Biochemist: The target is a CBO0543 family protein from Bacillaceae.

Target sequence: MTFAITLFAMSWSFYILFADKSKLPFFLSTVYFGMIVALMSDLFMHVVELWKFNIENRLHIFIARWLTSWGVYFVIMYLFLQWLPKERSLSSIFKYLFYWTTFSIIAEWLFVRMGWFIHLKWWNLFHSYWADWVLYSIFYLHYKWIEKKRNN

Starting minibinder sequence: SLMLEMARELLNYTEAQVRRIVPPGSEEYRRMMDDVNYLRERVDAALAHPSPESKYVIAAVLIVTFIILGEVEPLQ

The two are predicted to dock like this:
């Protein structure tokens, strides 16, 4: 439980330090989309149970998921959009997605090693790696679509 | 700067937890104390000579103290 609160505080400290706040109106729809996808993914884990937080209290699990969504996912999505390459070439985007996916996998590996996050059944870091690739690709495409609509 | 002063206090808190919980003479104790002492020097330098690069020092403190406190917690 403590790790979720600390992670929430650290995430918002990074937002204060690094985020260009003037871009909030332009990013908000895609950031919310990312947060919704993350929360729905967590809800599906109540049924399929492929991974979970290492938390036994059900209220604390619920709170931790909301803290993660409104902290970590909000800020990560914001910075992901903020630092998109100015060149939108396929090569530049592929490298960018690789960097963010690798960052996410290193963070997930650390959480598992620290005992904060648990993989269950057949799920492992390989599955998380490809899931993160798909998710970051979807988030980029969503933002690209929103950006195009705004310019029209 | 207020954020640099808060980072210094976070380092002080982290040091106190390491000294209280981690066995003295262990490799973990030495590594953690070296990290804390190095970061304290960087924070104190940034407080003495403010620059735009101070936010990277603060980010480093946040990351390192987060990891150390996470490693210390199960040893209690």
């Amino acid at each position: 439980m403590t790790f979720a609160i600390t992670l929430f505080a650290m995430s918002w400290s990074f937002y204060i330090l690094f985020a260009d706040k003037s871009k909030l109106p332009f990013f908000l729809s895609t950031v919310y989309f990312g947060m919704i996808v993350a929360l729905m993914s967590d809800l599906f884990m109540h049924v399929v149970e492929l991974w979970k937080f290492n938390i036994e209290n059900r209220l604390h699990i619920f709170i931790a998921r909301w803290l993660t969504s409104w902290g970590v996912y909000f800020v990560i999505m914001y910075l992901f959009l903020q630092w998109l390459p100015k060149e939108r070439s396929l090569s530049s985007i592929f490298k960018y997605l690789f960097y963010w996916t690798t960052f996410s996998i290193i963070a997930e590996w650390l959480f598992v090693r620290m005992g904060w996050f648990i993989h269950l059944k057949w799920w492992n870091l390989f599955h998380s790696y490809w899931a993160d690739w798909v998710l970051y690709s979807i988030f980029y495409l969503h933002y690209k679509w929103i950006e195009k609509k705004r310019n029209n | 700067s207020l954020m640099l002063e808060m980072a210094r206090e976070l380092l002080n808190y982290t040091e106190a937890q390491v000294r209280r919980i981690v066995p003295p003479g262990s490799e973990e104790y030495r590594r953690m104390m070296d990290d804390v002492n190095y970061l304290r020097e960087r924070v104190d330098a940034a407080l003495a000579h403010p620059s735009p690069e101070s936010k990277y020092v603060i980010a480093a403190v946040l990351i390192v103290t987060f990891i150390i406190l996470g490693e210390v917690e199960p040893l209690q």

Structural biologist: Every structure and binding outcome we discuss is computed by a prediction model rather than measured.

Biochemist: What does isoleucine in place of the binder's Val36 do?

Structural biologist: The mutant comes out about level in the prediction, so the starting design remains our baseline. At this helix 2 position, neither side chain makes steady contact with the target.

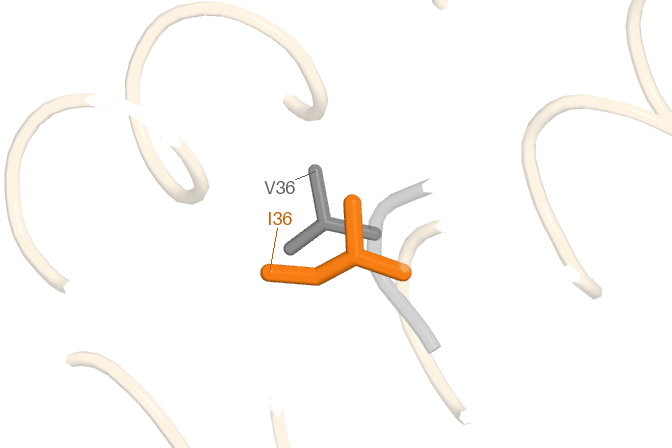
Isoleucine in place of Val36, with the old side chain gray and the new one orange; target residues, blue in close-ups, are too distant to appear. The close-ups each come from a single predicted structure, whose polar contacts are dashed; a bond that most other predictions lack is treated as absent in the text.

Biochemist: How about phenylalanine in place of Leu62, with alanine in place of Gly70?

Structural biologist: That pair underperforms in silico. In the binder's helix 3, Leu62 lies against the target's Met10 and Phe14, while Gly70 grazes its Met114 and Trp116. Both swaps add bulk, so crowding is possible, but the mutant's placement is too uncertain to tell.

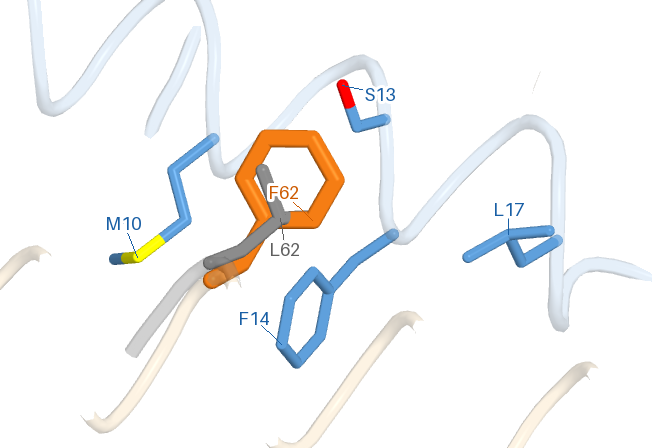
Phenylalanine in place of Leu62, with target Met10, Ser13, Phe14 and Leu17.

Biochemist: And methionine in place of Lys55, plus tryptophan in place of Tyr56?

Structural biologist: Together they are predicted to weaken binding. Both original residues, on helix 3, rest against the target's Phe18. The model cannot place the mutant reliably, and neither swap can be blamed individually.

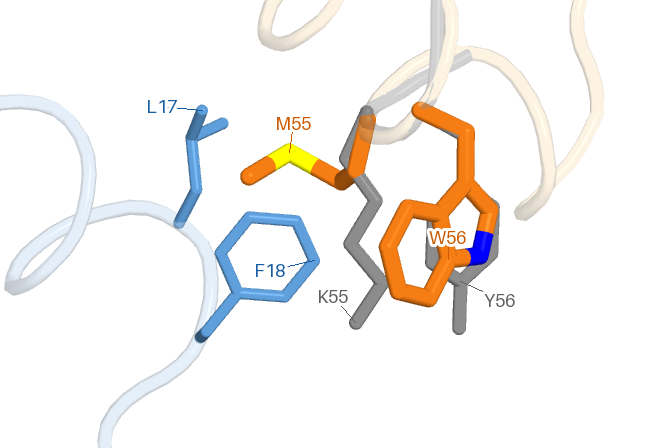
Methionine in place of Lys55 and tryptophan in place of Tyr56, overlaid on the baseline pose with target Leu17 and Phe18.

Biochemist: What about methionine in place of Leu62 and tryptophan in place of Phe66?

Structural biologist: This mutant falls behind in the prediction. The binder's Phe66 nestles among the target's Thr6, Leu7, Met10 and Trp116, sharing Met10 with binder Leu62 one turn away. Reshaping both might spoil that fit, though the new contacts are unresolved.

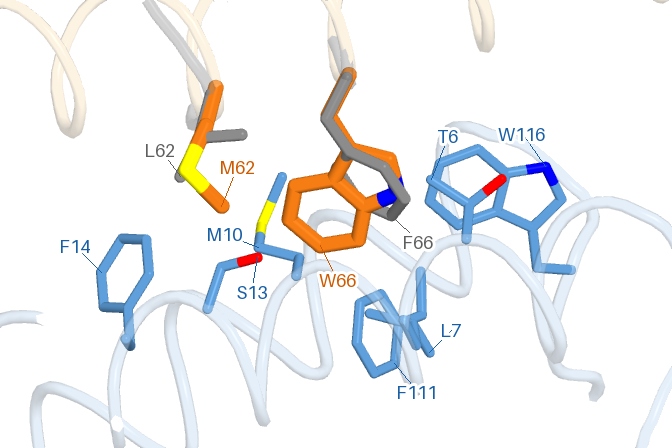
Methionine in place of Leu62 and tryptophan in place of Phe66, with target residues including Met10, Phe14 and Trp116.

Biochemist: What happens with alanine in place of Met3?

Structural biologist: The mutant is less likely to bind, by the model. Met3 reaches from the binder's helix 1 to the target's Leu17. Alanine is probably too short to keep that hydrophobic contact, although there is no dependable pose to confirm it.

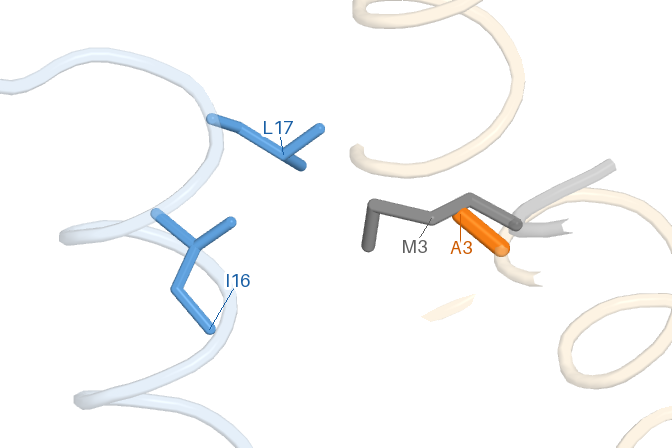
Alanine in place of Met3, with target Ile16 and Leu17.

Biochemist: And glutamine in place of Leu62?

Structural biologist: It comes out far ahead in the prediction and becomes the baseline. Leucine lay against the target's Met10 and Phe14; glutamine keeps the Met10 contact and hydrogen-bonds to the target's Ser13. Elsewhere, binder Glu71 gains a salt bridge with target Arg113. My inference is that the amide satisfies a hydroxyl within an otherwise greasy surface, which leucine, phenylalanine and methionine are poorly equipped to do.

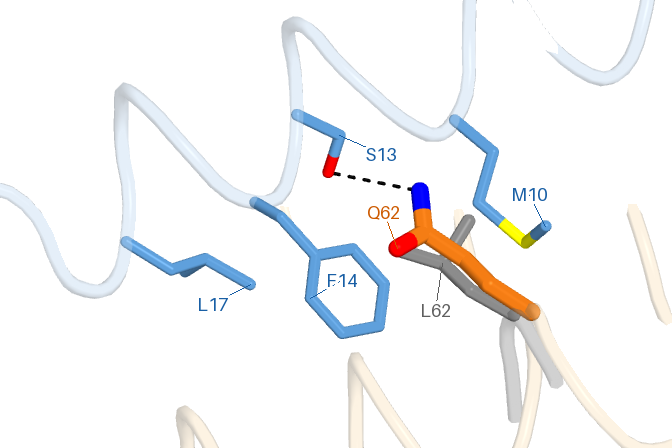
Glutamine in place of Leu62, with target Met10, Ser13, Phe14 and Leu17.

Biochemist: How does tryptophan in place of Tyr56 fare alongside lysine in place of Pro74?

Structural biologist: The pair outperforms the baseline in silico, and both swaps are kept. Trp56 leans on the target's Phe18, as tyrosine did. Pro74 had no stable contact, whereas Lys74 meets the target's Met114 and hydrogen-bonds to the backbone of its Arg113, despite their like charges. These added contacts may explain the gain, but neither swap appears alone.

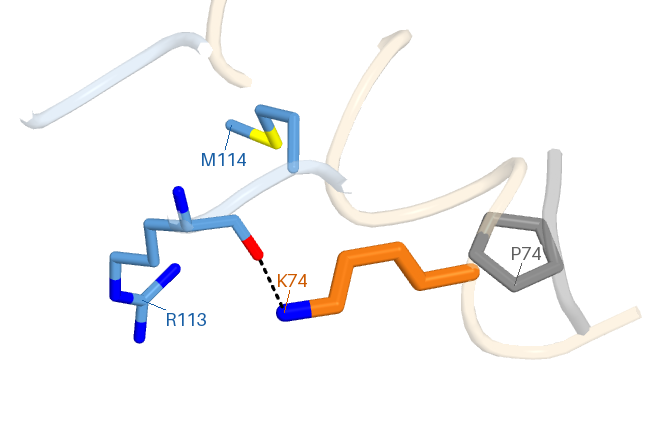
Lysine in place of Pro74, with target Arg113 and Met114.

Biochemist: Take aspartate in place of Lys55, valine in place of Ile58, arginine in place of Ile63 and glutamine in place of Glu73.

Structural biologist: That set is predicted to weaken binding greatly. In the baseline, Lys55 touches target Leu17 and Phe18, Ile58 meets target Leu17, Ile63 meets target Phe14, and Glu73 just brushes target Trp116. The mutant has no trustworthy placement. Aspartate and arginine plausibly bring charge onto a hydrophobic patch, where lysine could at least offer a long hydrocarbon stem.

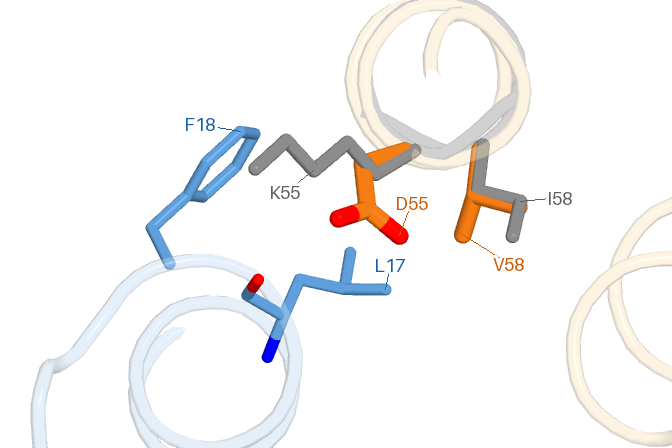
Aspartate in place of Lys55 and valine in place of Ile58, overlaid on the baseline pose with target Leu17 and Phe18.

Biochemist: What of isoleucine in place of Lys55, with aspartate in place of Glu71?

Structural biologist: It lands far behind in the prediction. Binder Glu71 pairs with the target's Arg113 and touches its Met114. Aspartate keeps the charge but may lack the reach, and branched isoleucine may fit target Leu17 and Phe18 less well than flexible lysine. With the pose uncertain, both ideas remain conjecture.

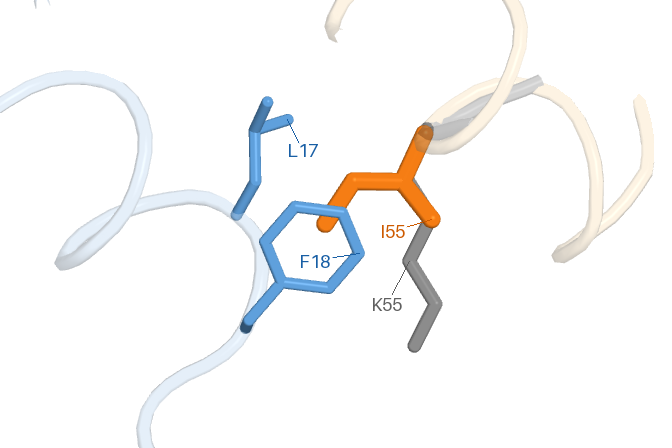
Isoleucine in place of Lys55, overlaid on the baseline pose with target Leu17 and Phe18.

Biochemist: Consider tryptophan in place of Met3, leucine in place of both Trp56 and Ala59, and proline in place of Phe66.

Structural biologist: The mutant underperforms severely in silico, with no clear docking arrangement. All four original residues touch the target: Met3 at Leu17, Trp56 at Phe18, Ala59 at Phe14 and Phe18, and Phe66 in its pocket, which now includes target Phe111. Proline is a natural suspect, removing a ring and a helical backbone hydrogen bond, but its effect isn't isolated.

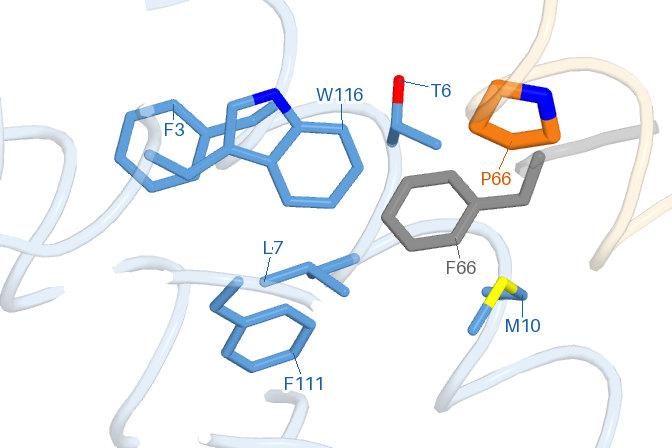
Proline in place of Phe66, with target residues including Leu7, Met10, Phe111 and Trp116.

Biochemist: And histidine in place of Met3, with tryptophan in place of Lys74?

Structural biologist: By the model, that mutant is far less likely to bind. Its contacts can't be assigned, but histidine is a more polar partner for the target's Leu17, and tryptophan may be unable to reproduce lysine's hydrogen bond to the target's Arg113 backbone.

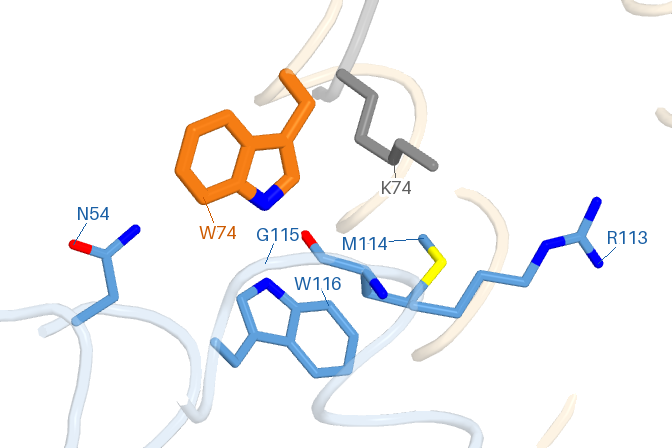
Tryptophan in place of Lys74, with target residues including Arg113, Met114 and Trp116.

Biochemist: What does tryptophan in place of Phe66 do alone?

Structural biologist: It comes out behind in the prediction. Tryptophan retains the contacts with the target's Leu7, Met10, Phe111 and Trp116, and hydrogen-bonds to its Thr6, which phenylalanine simply touched. The contacts don't explain the loss; perhaps the larger ring fits less comfortably.

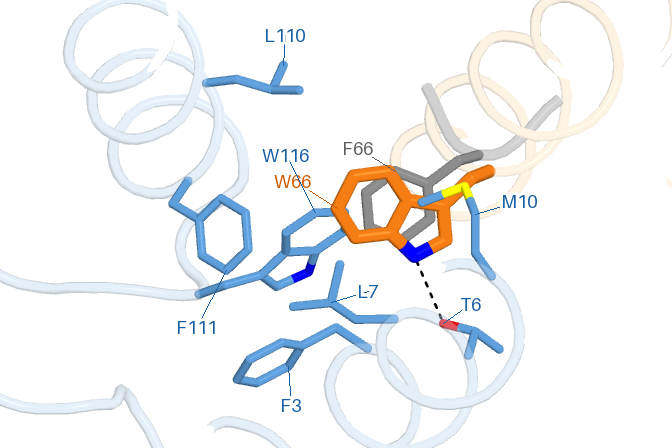
Tryptophan in place of Phe66, with target residues including Thr6, Leu7, Met10, Phe111 and Trp116.

Biochemist: How about leucine in place of Ala59 and lysine in place of Glu71?

Structural biologist: They are predicted to weaken binding sharply. Ala59 tucks against the target's Phe14 and Phe18, where leucine may not fit. Lysine puts a positive charge where glutamate paired with the target's Arg113. Either could matter, and the model offers no reliable arrangement to inspect.

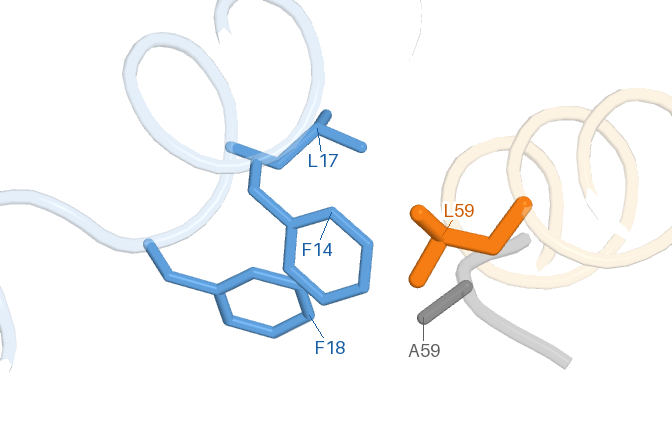
Leucine in place of Ala59, with target Phe14, Leu17 and Phe18.

Biochemist: And serine in place of the binder's Ala16?

Structural biologist: Predicted binding is essentially unchanged, so the baseline stays. This helix 1 position has no lasting contact with the target before or after the swap.

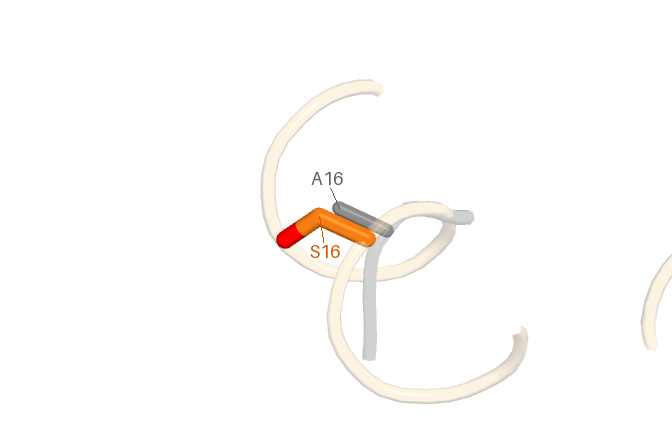
Serine in place of Ala16, with no target residue near enough to draw.

Biochemist: What about isoleucine in place of Ala59, with proline in place of Phe66?

Structural biologist: That mutant trails far behind in the prediction and cannot be positioned with confidence. Isoleucine may crowd the target's Phe14 and Phe18, while proline probably vacates the pocket around its Met10 and distorts the binder's helix 3. Their shares can't be separated.

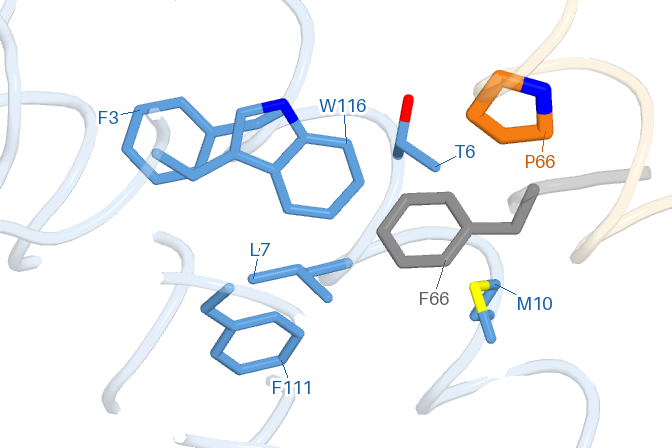
Proline in place of Phe66, with target residues including Thr6, Leu7, Met10 and Trp116.

Biochemist: Take lysine in place of Arg19, alanine in place of Asp35, aspartate in place of Ser54 and glycine in place of Leu69.

Structural biologist: The combination is predicted to strengthen binding and becomes the baseline. These positions span all three binder helices, and none steadily touches the target before or after. Elsewhere, binder Glu73 gains a hydrogen bond to target Trp116, while binder Ile67 loses contact with target Leu110. That suggests an indirect adjustment, attributable to no single swap.

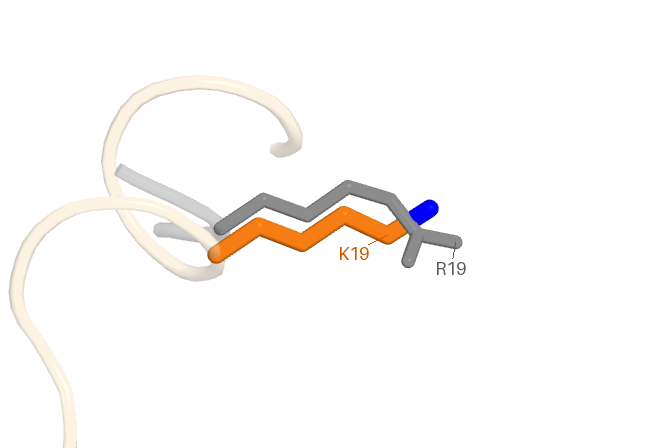
Lysine in place of Arg19, with no target residue near enough to draw.

Biochemist: Which design is best overall?

Structural biologist: That latest baseline, which is far ahead of the start in the prediction and has a confidently modelled interface. It carries Gln62, Trp56 and Lys74, plus Lys19, Ala35, Asp54 and Gly69.

Final sequence: SLMLEMARELLNYTEAQVKRIVPPGSEEYRRMMDAVNYLRERVDAALAHPSPEDKWVIAAVQIVTFIIGGEVEKLQ

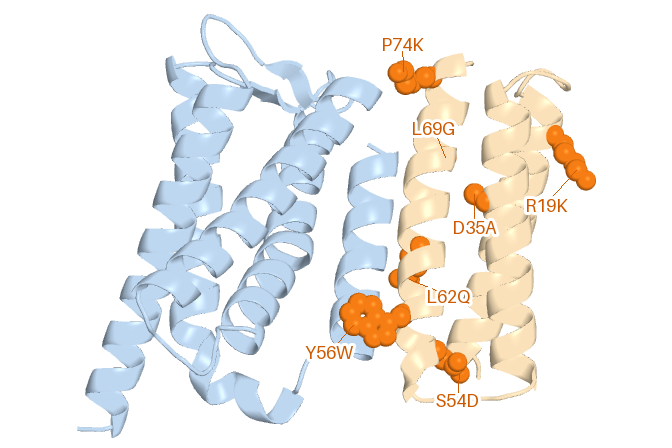
The final complex, with the target pale blue, the binder pale orange and side chains that differ from the start as orange spheres.

Biochemist: So what does this target want from a binder?

Structural biologist: The predictions favor a largely hydrophobic face on helix 3, assisted by Met3 from helix 1. The binder's Met3, Lys55, Trp56, Ile58, small Ala59 and Ile63 cover the target's Phe14, Leu17 and Phe18, while binder Phe66 fills the pocket around target Leu7, Met10 and Trp116.

They also favor well-placed polar partners, most clearly glutamine at binder position 62, facing target Ser13. Farther along, binder Glu71 and Lys74 engage the side chain and backbone of target Arg113, respectively, and binder Glu73 bonds to target Trp116.

Single swaps argue against shrinking the binder's Met3 to alanine or enlarging its Phe66 to tryptophan. More tentatively, since these changes come only in combinations, the predictions disfavor bulk at binder position 59, proline at 66, aspartate at 55, arginine at 63, and shortening Glu71 or reversing its charge.